Variants of a minibinder against a DUF3303 domain-containing protein

The target is a DUF3303 domain-containing protein, with the sequence: MQFMVIETFRNQDAKTVYRRFKEKGRMMPDGLAFVASYVTADLGRCFQVMECEDVTLLQRWVAEWSDIVAFEIVPVAAGKDVGAALSGQL

The starting binder has the sequence: NNPNLTPREKRTAARIARNFLSVLDQYEERMVPLLRSPAIRRLVRRIIRRFRQQAEQAIAEEASEEVVASIIVDTILAILDAVEIDNQ

Predicted structure:
Amino acid sequence: MQFMVIETFRNQDAKTVYRRFKEKGRMMPDGLAFVASYVTADLGRCFQVMECEDVTLLQRWVAEWSDIVAFEIVPVAAGKDVGAALSGQL
Amino acid sequence: NNPNLTPREKRTAARIARNFLSVLDQYEERMVPLLRSPAIRRLVRRIIRRFRQQAEQAIAEEASEEVVASIIVDTILAILDAVEIDNQ
Repeated sequence: MQFMVIETFRNQDAKTVYRRFKEKGRMMPDGLAFVASYVTADLGRCFQVMECEDVTLLQRWVAEWSDIVAFEIVPVAAGKDVGAALSGQL
Repeated sequence: NNPNLTPREKRTAARIARNFLSVLDQYEERMVPLLRSPAIRRLVRRIIRRFRQQAEQAIAEEASEEVVASIIVDTILAILDAVEIDNQ
């Protein structure tokens, strides 16, 4: 199952987030996979697509970062997969 | 879905690098002109040019997602450091 993980840096402090990333990496537990990452053009937010079979893996990863990042987590499907499912309806 | 993760991993890393190039194009167009100091504007443009070279090399060498992410993070930190000086 895939998730859109919307990250907003608390207090607009992107530097603290990127420094921790540089020092410690993503700190992802086994079974949580990184699919894609997008940074907003103002460098203020990050949008990541992640995949796991057990959502508690995602929650554990969020706990490593929630002191400096605010999270919104939305279950998603690829647009092509949704389009394919709907292709016979027109 | 093909279980050959190596080509998929390479495509994913290249896509991440190209997406960040697009982000930096917009940053240079929209955000750099708002910087107060001509010297800081030149510095940030130089940082962006350096990333373009690093990203092209990383794509050509089929670098991992971790290598691409490291280059991106270093670039963001350099830009944010320059912006912080400009705000002082």

All structures and binding effects described here are computed predictions, not measurements.

The first trial changes isoleucine 16 to histidine, in the binder's first helix. The predicted interface is far more stable, and this variant becomes the reference, the design on which further edits are made. Ile16 lies against the target's Phe34, and His16 keeps that contact while also reaching Ser37. Its polar ring may suit a spot between an aromatic side chain and a hydroxyl. Elsewhere, binder Thr12 meets Phe34 and binder Glu65 forms a salt bridge with target Arg26, while binder Ile79 leaves target Leu43.

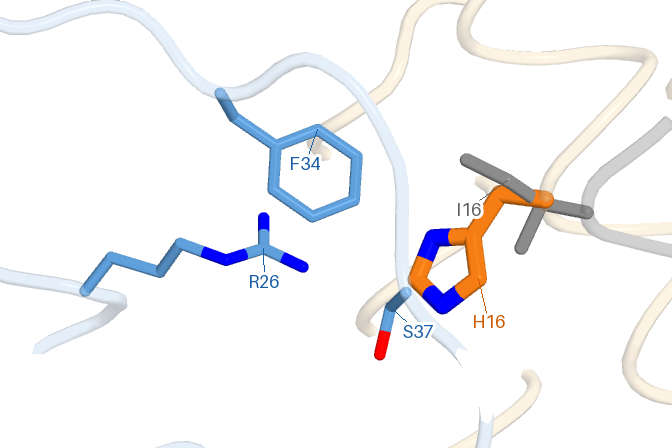
Isoleucine 16 to histidine, with the old side chain in gray, the new one in orange, and target Arg26, Phe34 and Ser37 in blue. The close-ups each come from a single predicted structure, whose polar contacts are dashed; the discussion ignores those that don't recur across predictions.

Trial 2 combines histidine 16 to alanine with tyrosine 27 to phenylalanine, farther along the same helix. The modelled grip is far looser, and neither edit is kept. Ala16 has no lasting contact with the target, whereas Phe27 still rests against target Leu43 as the tyrosine does. That makes position 16 the likelier cause, although this trial cannot separate the edits.

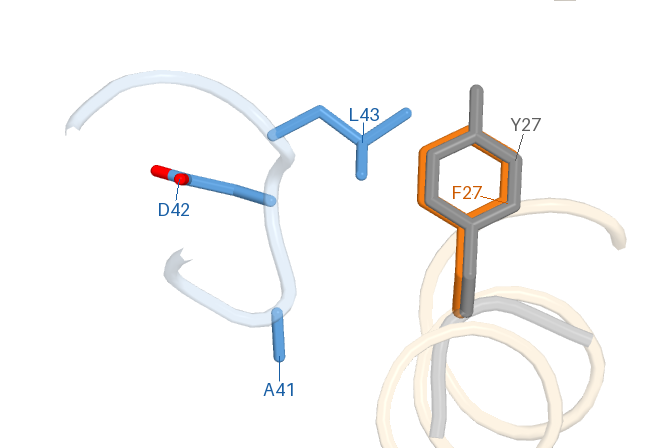
Tyrosine 27 to phenylalanine, beside target Ala41, Asp42 and Leu43.

Trial 3, threonine 12 to lysine in the first helix, is predicted to lower affinity, so the threonine stays. Thr12 touches target Phe34 and Val35. Lysine keeps Phe34 and hydrogen-bonds to its backbone, but gives up Val35. Binder Arg8 also loses its salt bridge to target Glu51, and binder His16 and Val23 come away from target Phe34 and Val39, respectively. The new hydrogen bond apparently cannot pay for that disturbance.

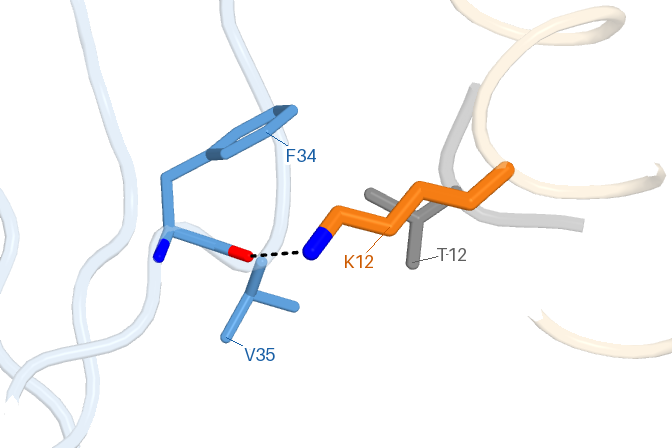
Threonine 12 to lysine, with target Phe34 and Val35.

In trial 4, the valine 23 to phenylalanine mutant should bind about as avidly as the reference, and it is not adopted. From the first helix, Val23 reaches only target Val39, while the ring extends to Thr40, Ala41 and Leu43 as well. Binder Leu80 gains contact with Leu43 but Tyr27 loses it, so the gains and the loss may cancel.

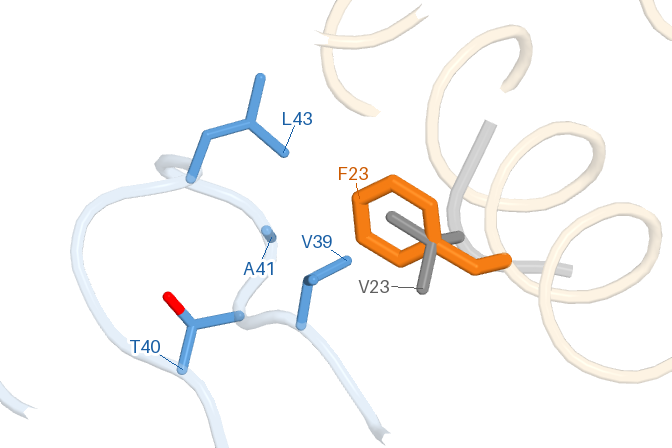
Valine 23 to phenylalanine, among target Val39, Thr40, Ala41 and Leu43.

Trial 5 changes aspartate 74 to proline in the third helix. The computed interface is less stable, and the reference stands. Asp74 forms a salt bridge with target Lys22, whereas proline finds no consistent partner. Proline also lacks the backbone amide hydrogen that a helix uses, so local strain may add to the cost of losing the charge.

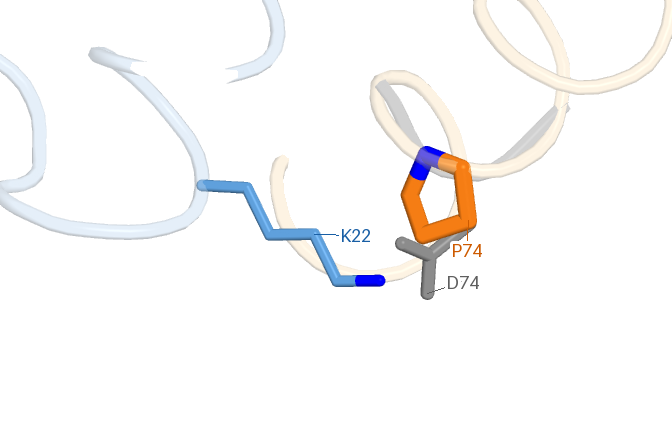
Aspartate 74 to proline, shown with target Lys22.

Trial 6, leucine 77 to glutamine, gives a far looser predicted grip and is discarded. Leu77 sits in the third helix against target Lys15, Tyr18 and Arg19, where the ring and the long hydrocarbon stems of the basic residues can offer a greasy surface. Glutamine touches Ala14 and Lys15 instead, and binder Leu80 loses its hold on both. New contacts from binder Phe20 to target Val39 and from Glu65 to target Arg26 do not compensate. This site seems to need a hydrophobic side chain.

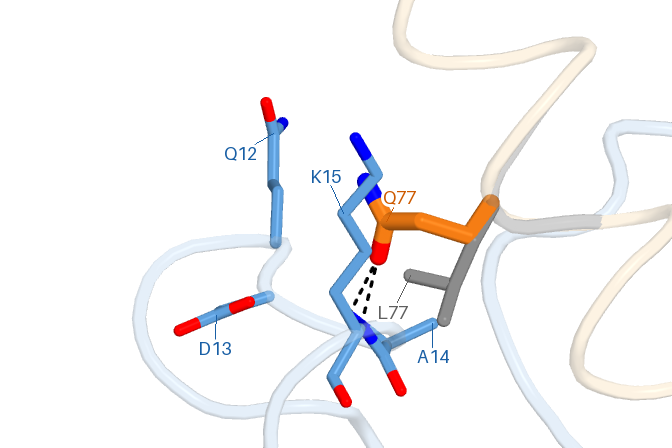
Leucine 77 to glutamine, with the old binder laid onto the new pose near target Gln12, Asp13, Ala14 and Lys15.

Trial 7, histidine 16 to leucine, is computed to be affinity-lowering, and histidine is retained. Leucine touches the same target residues, Phe34 and Ser37, so the contacts alone do not explain the drop. Since isoleucine also does worse than histidine, a purely hydrocarbon side chain may be a poor match here.

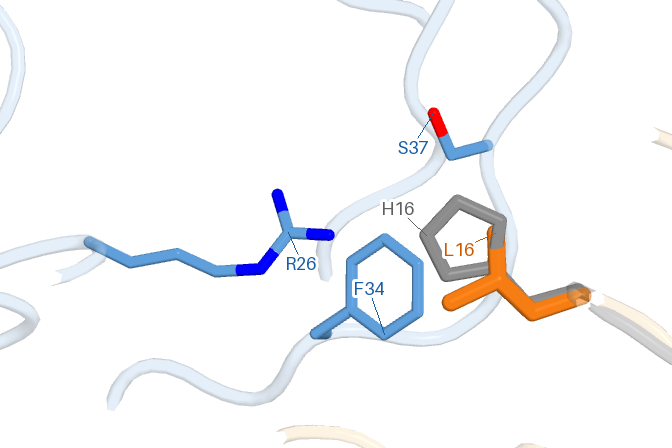
Histidine 16 to leucine, near target Arg26, Phe34 and Ser37.

In trial 8, the threonine 12 to valine mutant is expected to bind more avidly, and it becomes the reference, carrying Val12 alongside His16. Both side chains lie against target Phe34 and Val35. Valine keeps threonine's branched shape but replaces the hydroxyl with a methyl group, which probably suits these nonpolar neighbours better.

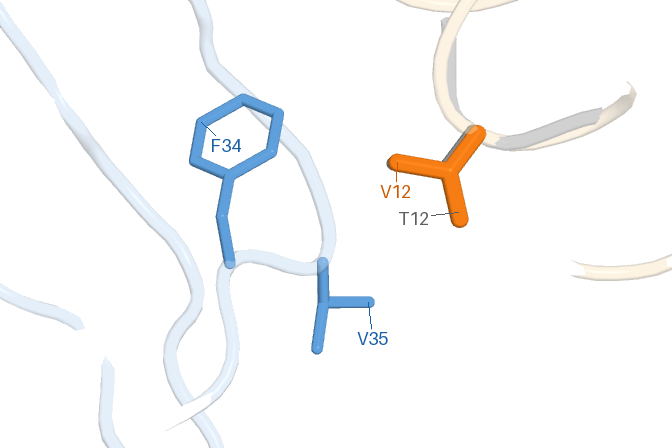
Threonine 12 to valine, beside target Phe34 and Val35.

Trial 9 changes alanine 69 to tryptophan in the third helix. The modelled interface is far less stable, and the edit is dropped. Ala69 touches target Phe21, and the indole reaches on to Ser37 and Val39. Binder His16 and Ile76 gain contacts too, but the first helix loses Arg8's salt bridge to target Glu51, Val12's contact with Phe34, and Arg15's hydrogen bond to the Val35 backbone. The bulky ring may be prying that helix out of place.

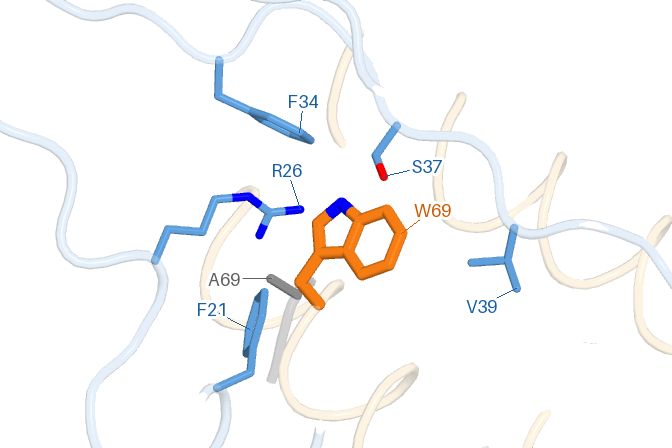
Alanine 69 to tryptophan, amid target Phe21, Arg26, Phe34, Ser37 and Val39.

Trial 10 pairs asparagine 19 to threonine with tyrosine 27 to phenylalanine, both in the first helix. The predicted grip is about the same, and the reference is unchanged. Thr19 stays against target Tyr38 but lacks asparagine's hydrogen bond to the Ser37 backbone. Phe27 keeps target Leu43 and lets go of Asp42. Neither lost contact looks essential, though the edits could be offsetting each other.

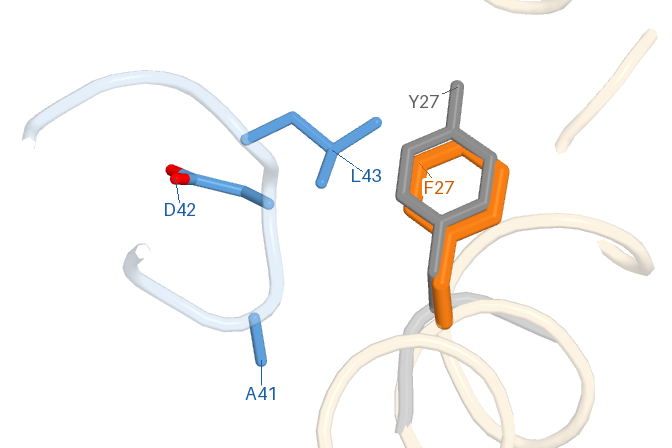
Tyrosine 27 to phenylalanine, with target Ala41, Asp42 and Leu43.

Trial 11 joins valine 12 to phenylalanine with alanine 69 to glutamine. The pair is predicted to lower affinity sharply and is set aside. Phe12 keeps target Phe34 and Val35, and Gln69 keeps target Phe21 while adding a hydrogen bond to Arg26. The losses lie elsewhere: binder Arg8 parts from target Glu51, and His16 from Phe34 and Ser37. Either larger side chain could be displacing its neighbours.

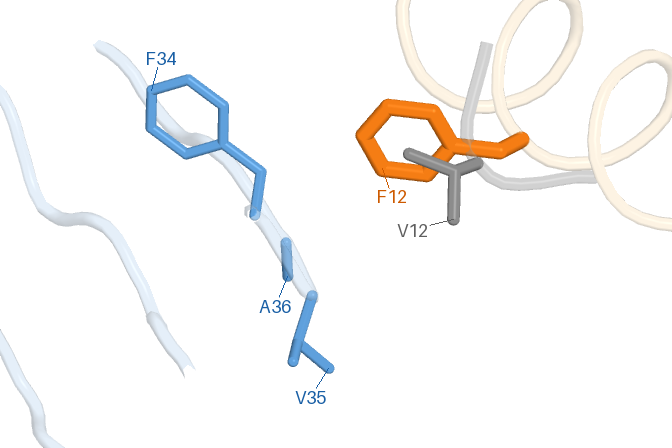
Valine 12 to phenylalanine, near target Phe34, Val35 and Ala36.

Trial 12 repeats valine 23 to phenylalanine, now with Val12 present. This mutant is expected to bind more avidly and becomes the reference. The ring again extends from target Val39 across Thr40, Ala41 and Leu43. This time binder Tyr27 keeps Leu43, binder Ile76 and Leu80 join it there, and Met31 meets target Ala41. A fuller hydrophobic cluster could explain the gain, though the contacts do not show why a distant change at position 12 should matter.

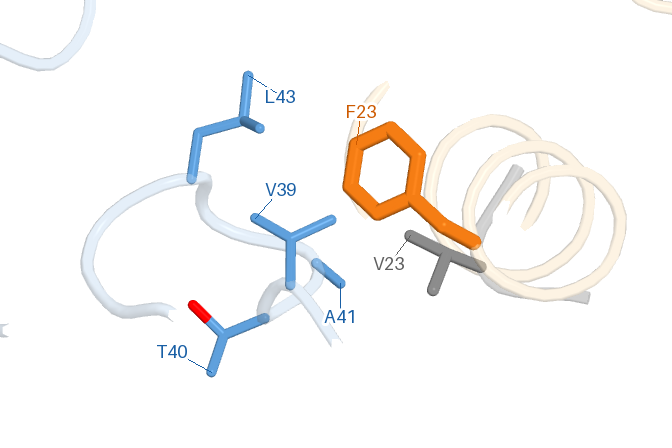
Valine 23 to phenylalanine, alongside target Val39, Thr40, Ala41 and Leu43.

Trial 13 changes valine 73 to threonine in the third helix. The computed interface is about as stable as before, and valine stays. Both residues nestle against target Tyr18, Phe21 and Lys22, suggesting that this site tolerates a hydroxyl when the compact, branched shape is preserved.

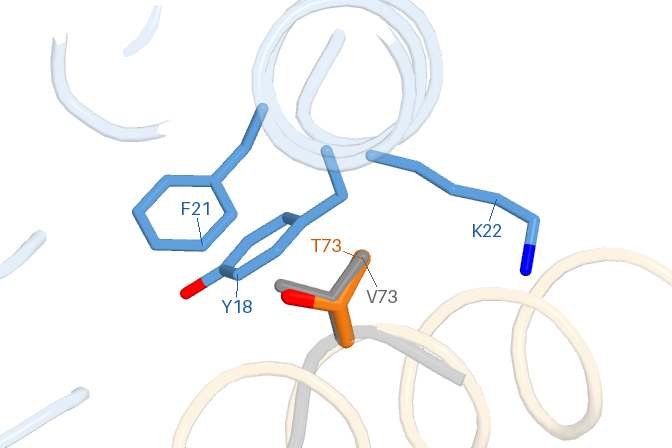
Valine 73 to threonine, with target Tyr18, Phe21 and Lys22.

Trial 14, tyrosine 27 to isoleucine, loosens the predicted grip and is not kept. The shorter side chain loses target Leu43 and only grazes Ala41. Binder Met31 leaves target Ala41 and Asp42, and Asn19 trades its hydrogen bond to the target's Ser37 backbone for one to Tyr38. Although binder Phe20 picks up target Val39, the hold on the loop around Leu43 seems to suffer.

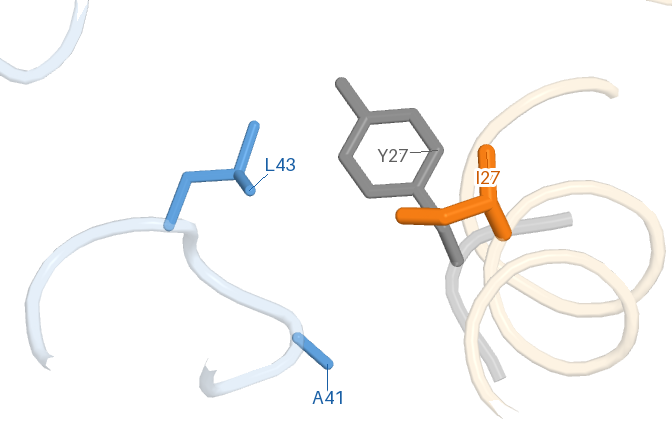
Tyrosine 27 to isoleucine, near target Ala41 and Leu43.

In trial 15, the histidine 16 to serine mutant is expected to bind much as the reference does, and His16 remains. Serine loses target Ser37 and only brushes Phe34, so the contacts do not account for its holding up. Set beside isoleucine, leucine and the alanine double mutant, all tested in earlier backgrounds, it suggests that polarity matters more here than size.

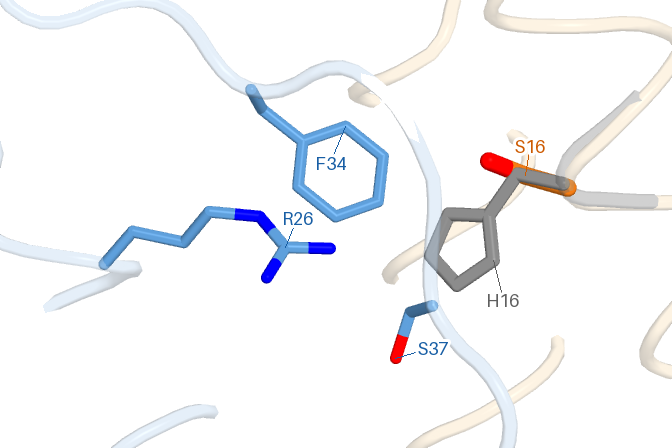
Histidine 16 to serine, beside target Arg26, Phe34 and Ser37.

Trial 16 combines arginine 8 to phenylalanine with tyrosine 27 to tryptophan. The modelled interface is far less stable, and both edits are dropped. Phe8 cannot replace the salt bridge to target Glu51 and settles against nothing else. Trp27 leaves target Leu43 for Ala41, hydrogen-bonding to its backbone. Binder Met31 comes off that loop, and Asn19 loses its bond to target Ser37. Widely separated parts of the first helix are affected, so both edits may contribute.

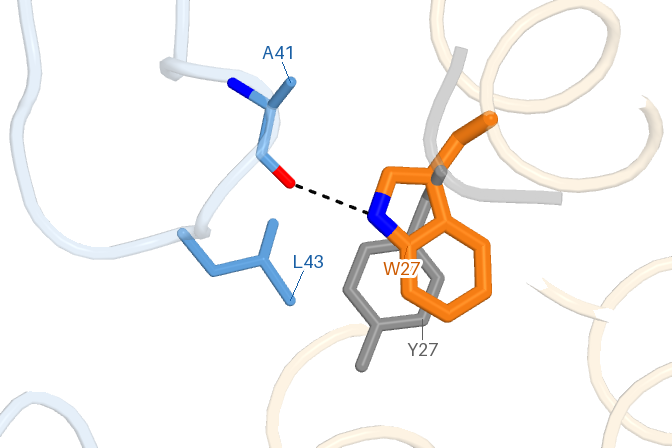
Tyrosine 27 to tryptophan, with target Ala41 and Leu43.

Trial 17, valine 73 to tryptophan with glutamate 84 to leucine, is computed to be strongly affinity-lowering and is rejected. Trp73 keeps target Tyr18 and Phe21 and reaches Phe9 and Val17, but leaves Lys22. Leu84 forfeits glutamate's salt bridge to target Lys15. Despite other new contacts along the third helix, binder Asp74 loses its salt bridge to Lys22, and Met31 slips off target Ala41 and Asp42. Crowding and lost charge pairing are both plausible causes.

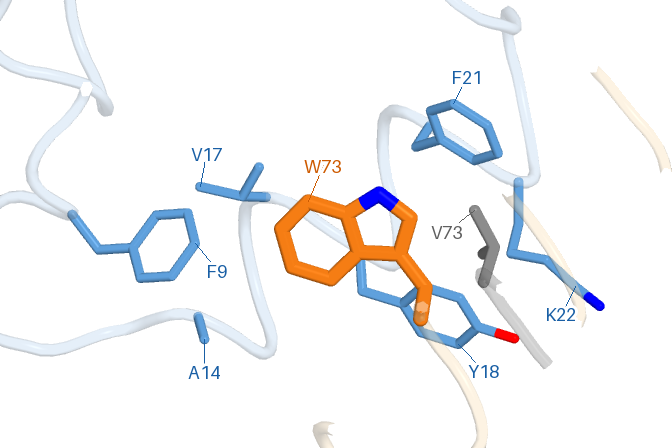
Valine 73 to tryptophan, among target Phe9, Ala14, Val17, Tyr18, Phe21 and Lys22.

Trial 18 makes tyrosine 27 to tryptophan alone. The mutant is predicted to bind less avidly, so tyrosine stays. The indole again exchanges target Leu43 for Ala41 and its backbone, while binder Asn19 loses target Ser37 and Tyr38, and Met31 loses Ala41. As with isoleucine, leaving Leu43 goes with a poorer result. The drop is smaller than in trial 16, which suggests that removing Arg8 carries its own cost.

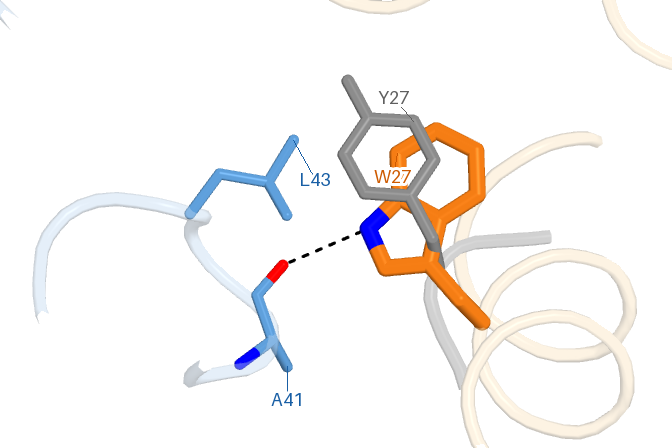
Tyrosine 27 to tryptophan, beside target Ala41 and Leu43.

Trial 19 pairs glutamate 65 to leucine with alanine 69 to aspartate, both in the third helix. The predicted interface is more stable, and this variant becomes the reference. Leu65 keeps contact with target Phe34 but gives up the salt bridge to Arg26, which Asp69 takes over while staying against target Phe21. Binder His16 exchanges its Ser37 contact for a hydrogen bond to Arg26, and binder Arg15 gains target Ala36. The edits seem complementary, placing a hydrophobe beside the ring while preserving an acid beside the arginine, but neither is tested alone.

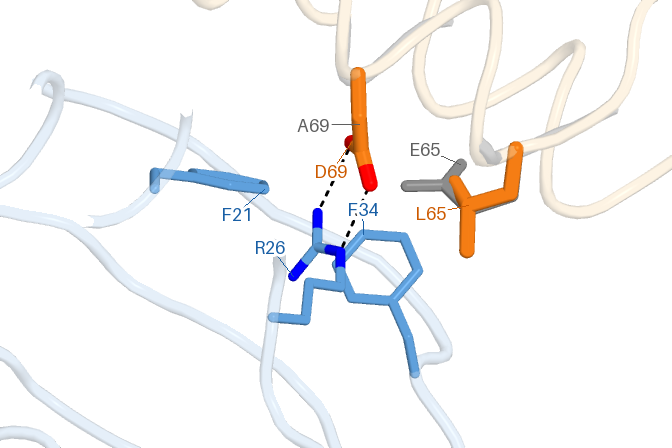
Glutamate 65 to leucine and alanine 69 to aspartate, with target Phe21, Arg26 and Phe34.

The trial 19 variant is the best of the series, with a confidently modelled interface and far better predicted binding than the start. It differs from the start in carrying Val12, His16, Phe23, Leu65 and Asp69.

Its sequence is: NNPNLTPREKRVAARHARNFLSFLDQYEERMVPLLRSPAIRRLVRRIIRRFRQQAEQAIAEEASLEVVDSIIVDTILAILDAVEIDNQ

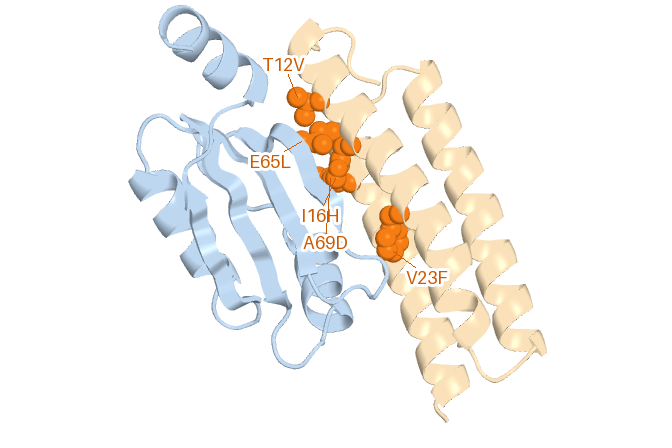
The whole final complex, with the target in pale blue, the binder in pale orange, and side chains that differ from the start as orange spheres.

The predictions favor a binder whose first helix follows the target's strand from Phe34 to Val39 and covers the loop beyond it. That means a compact hydrophobe at binder position 12, against target Phe34 and Val35, and a polar residue such as histidine or serine at 16. Phenylalanine at 23 helps in the setting where Tyr27 also stays on target Leu43, with binder Ile76 and Leu80 closing around it. Arginine at 8 supplies a partner for target Glu51.

On the third helix, they favor leucine at 77 against target Lys15, Tyr18 and Arg19, a small branched residue at 73, and leucine at 65 together with aspartate at 69. Acids at 69, 74, 81 and 84 meet the target's basic Arg26, Lys22 and Lys15.

They disfavor isoleucine or leucine at 16, lysine at 12, isoleucine or tryptophan at 27, tryptophan at 69, proline at 74 and glutamine at 77. Large aromatics at 12 and 73 are also suspect, though seen only alongside other edits. A side chain that touches more of this target often brings no predicted benefit when its neighbours lose their contacts in exchange.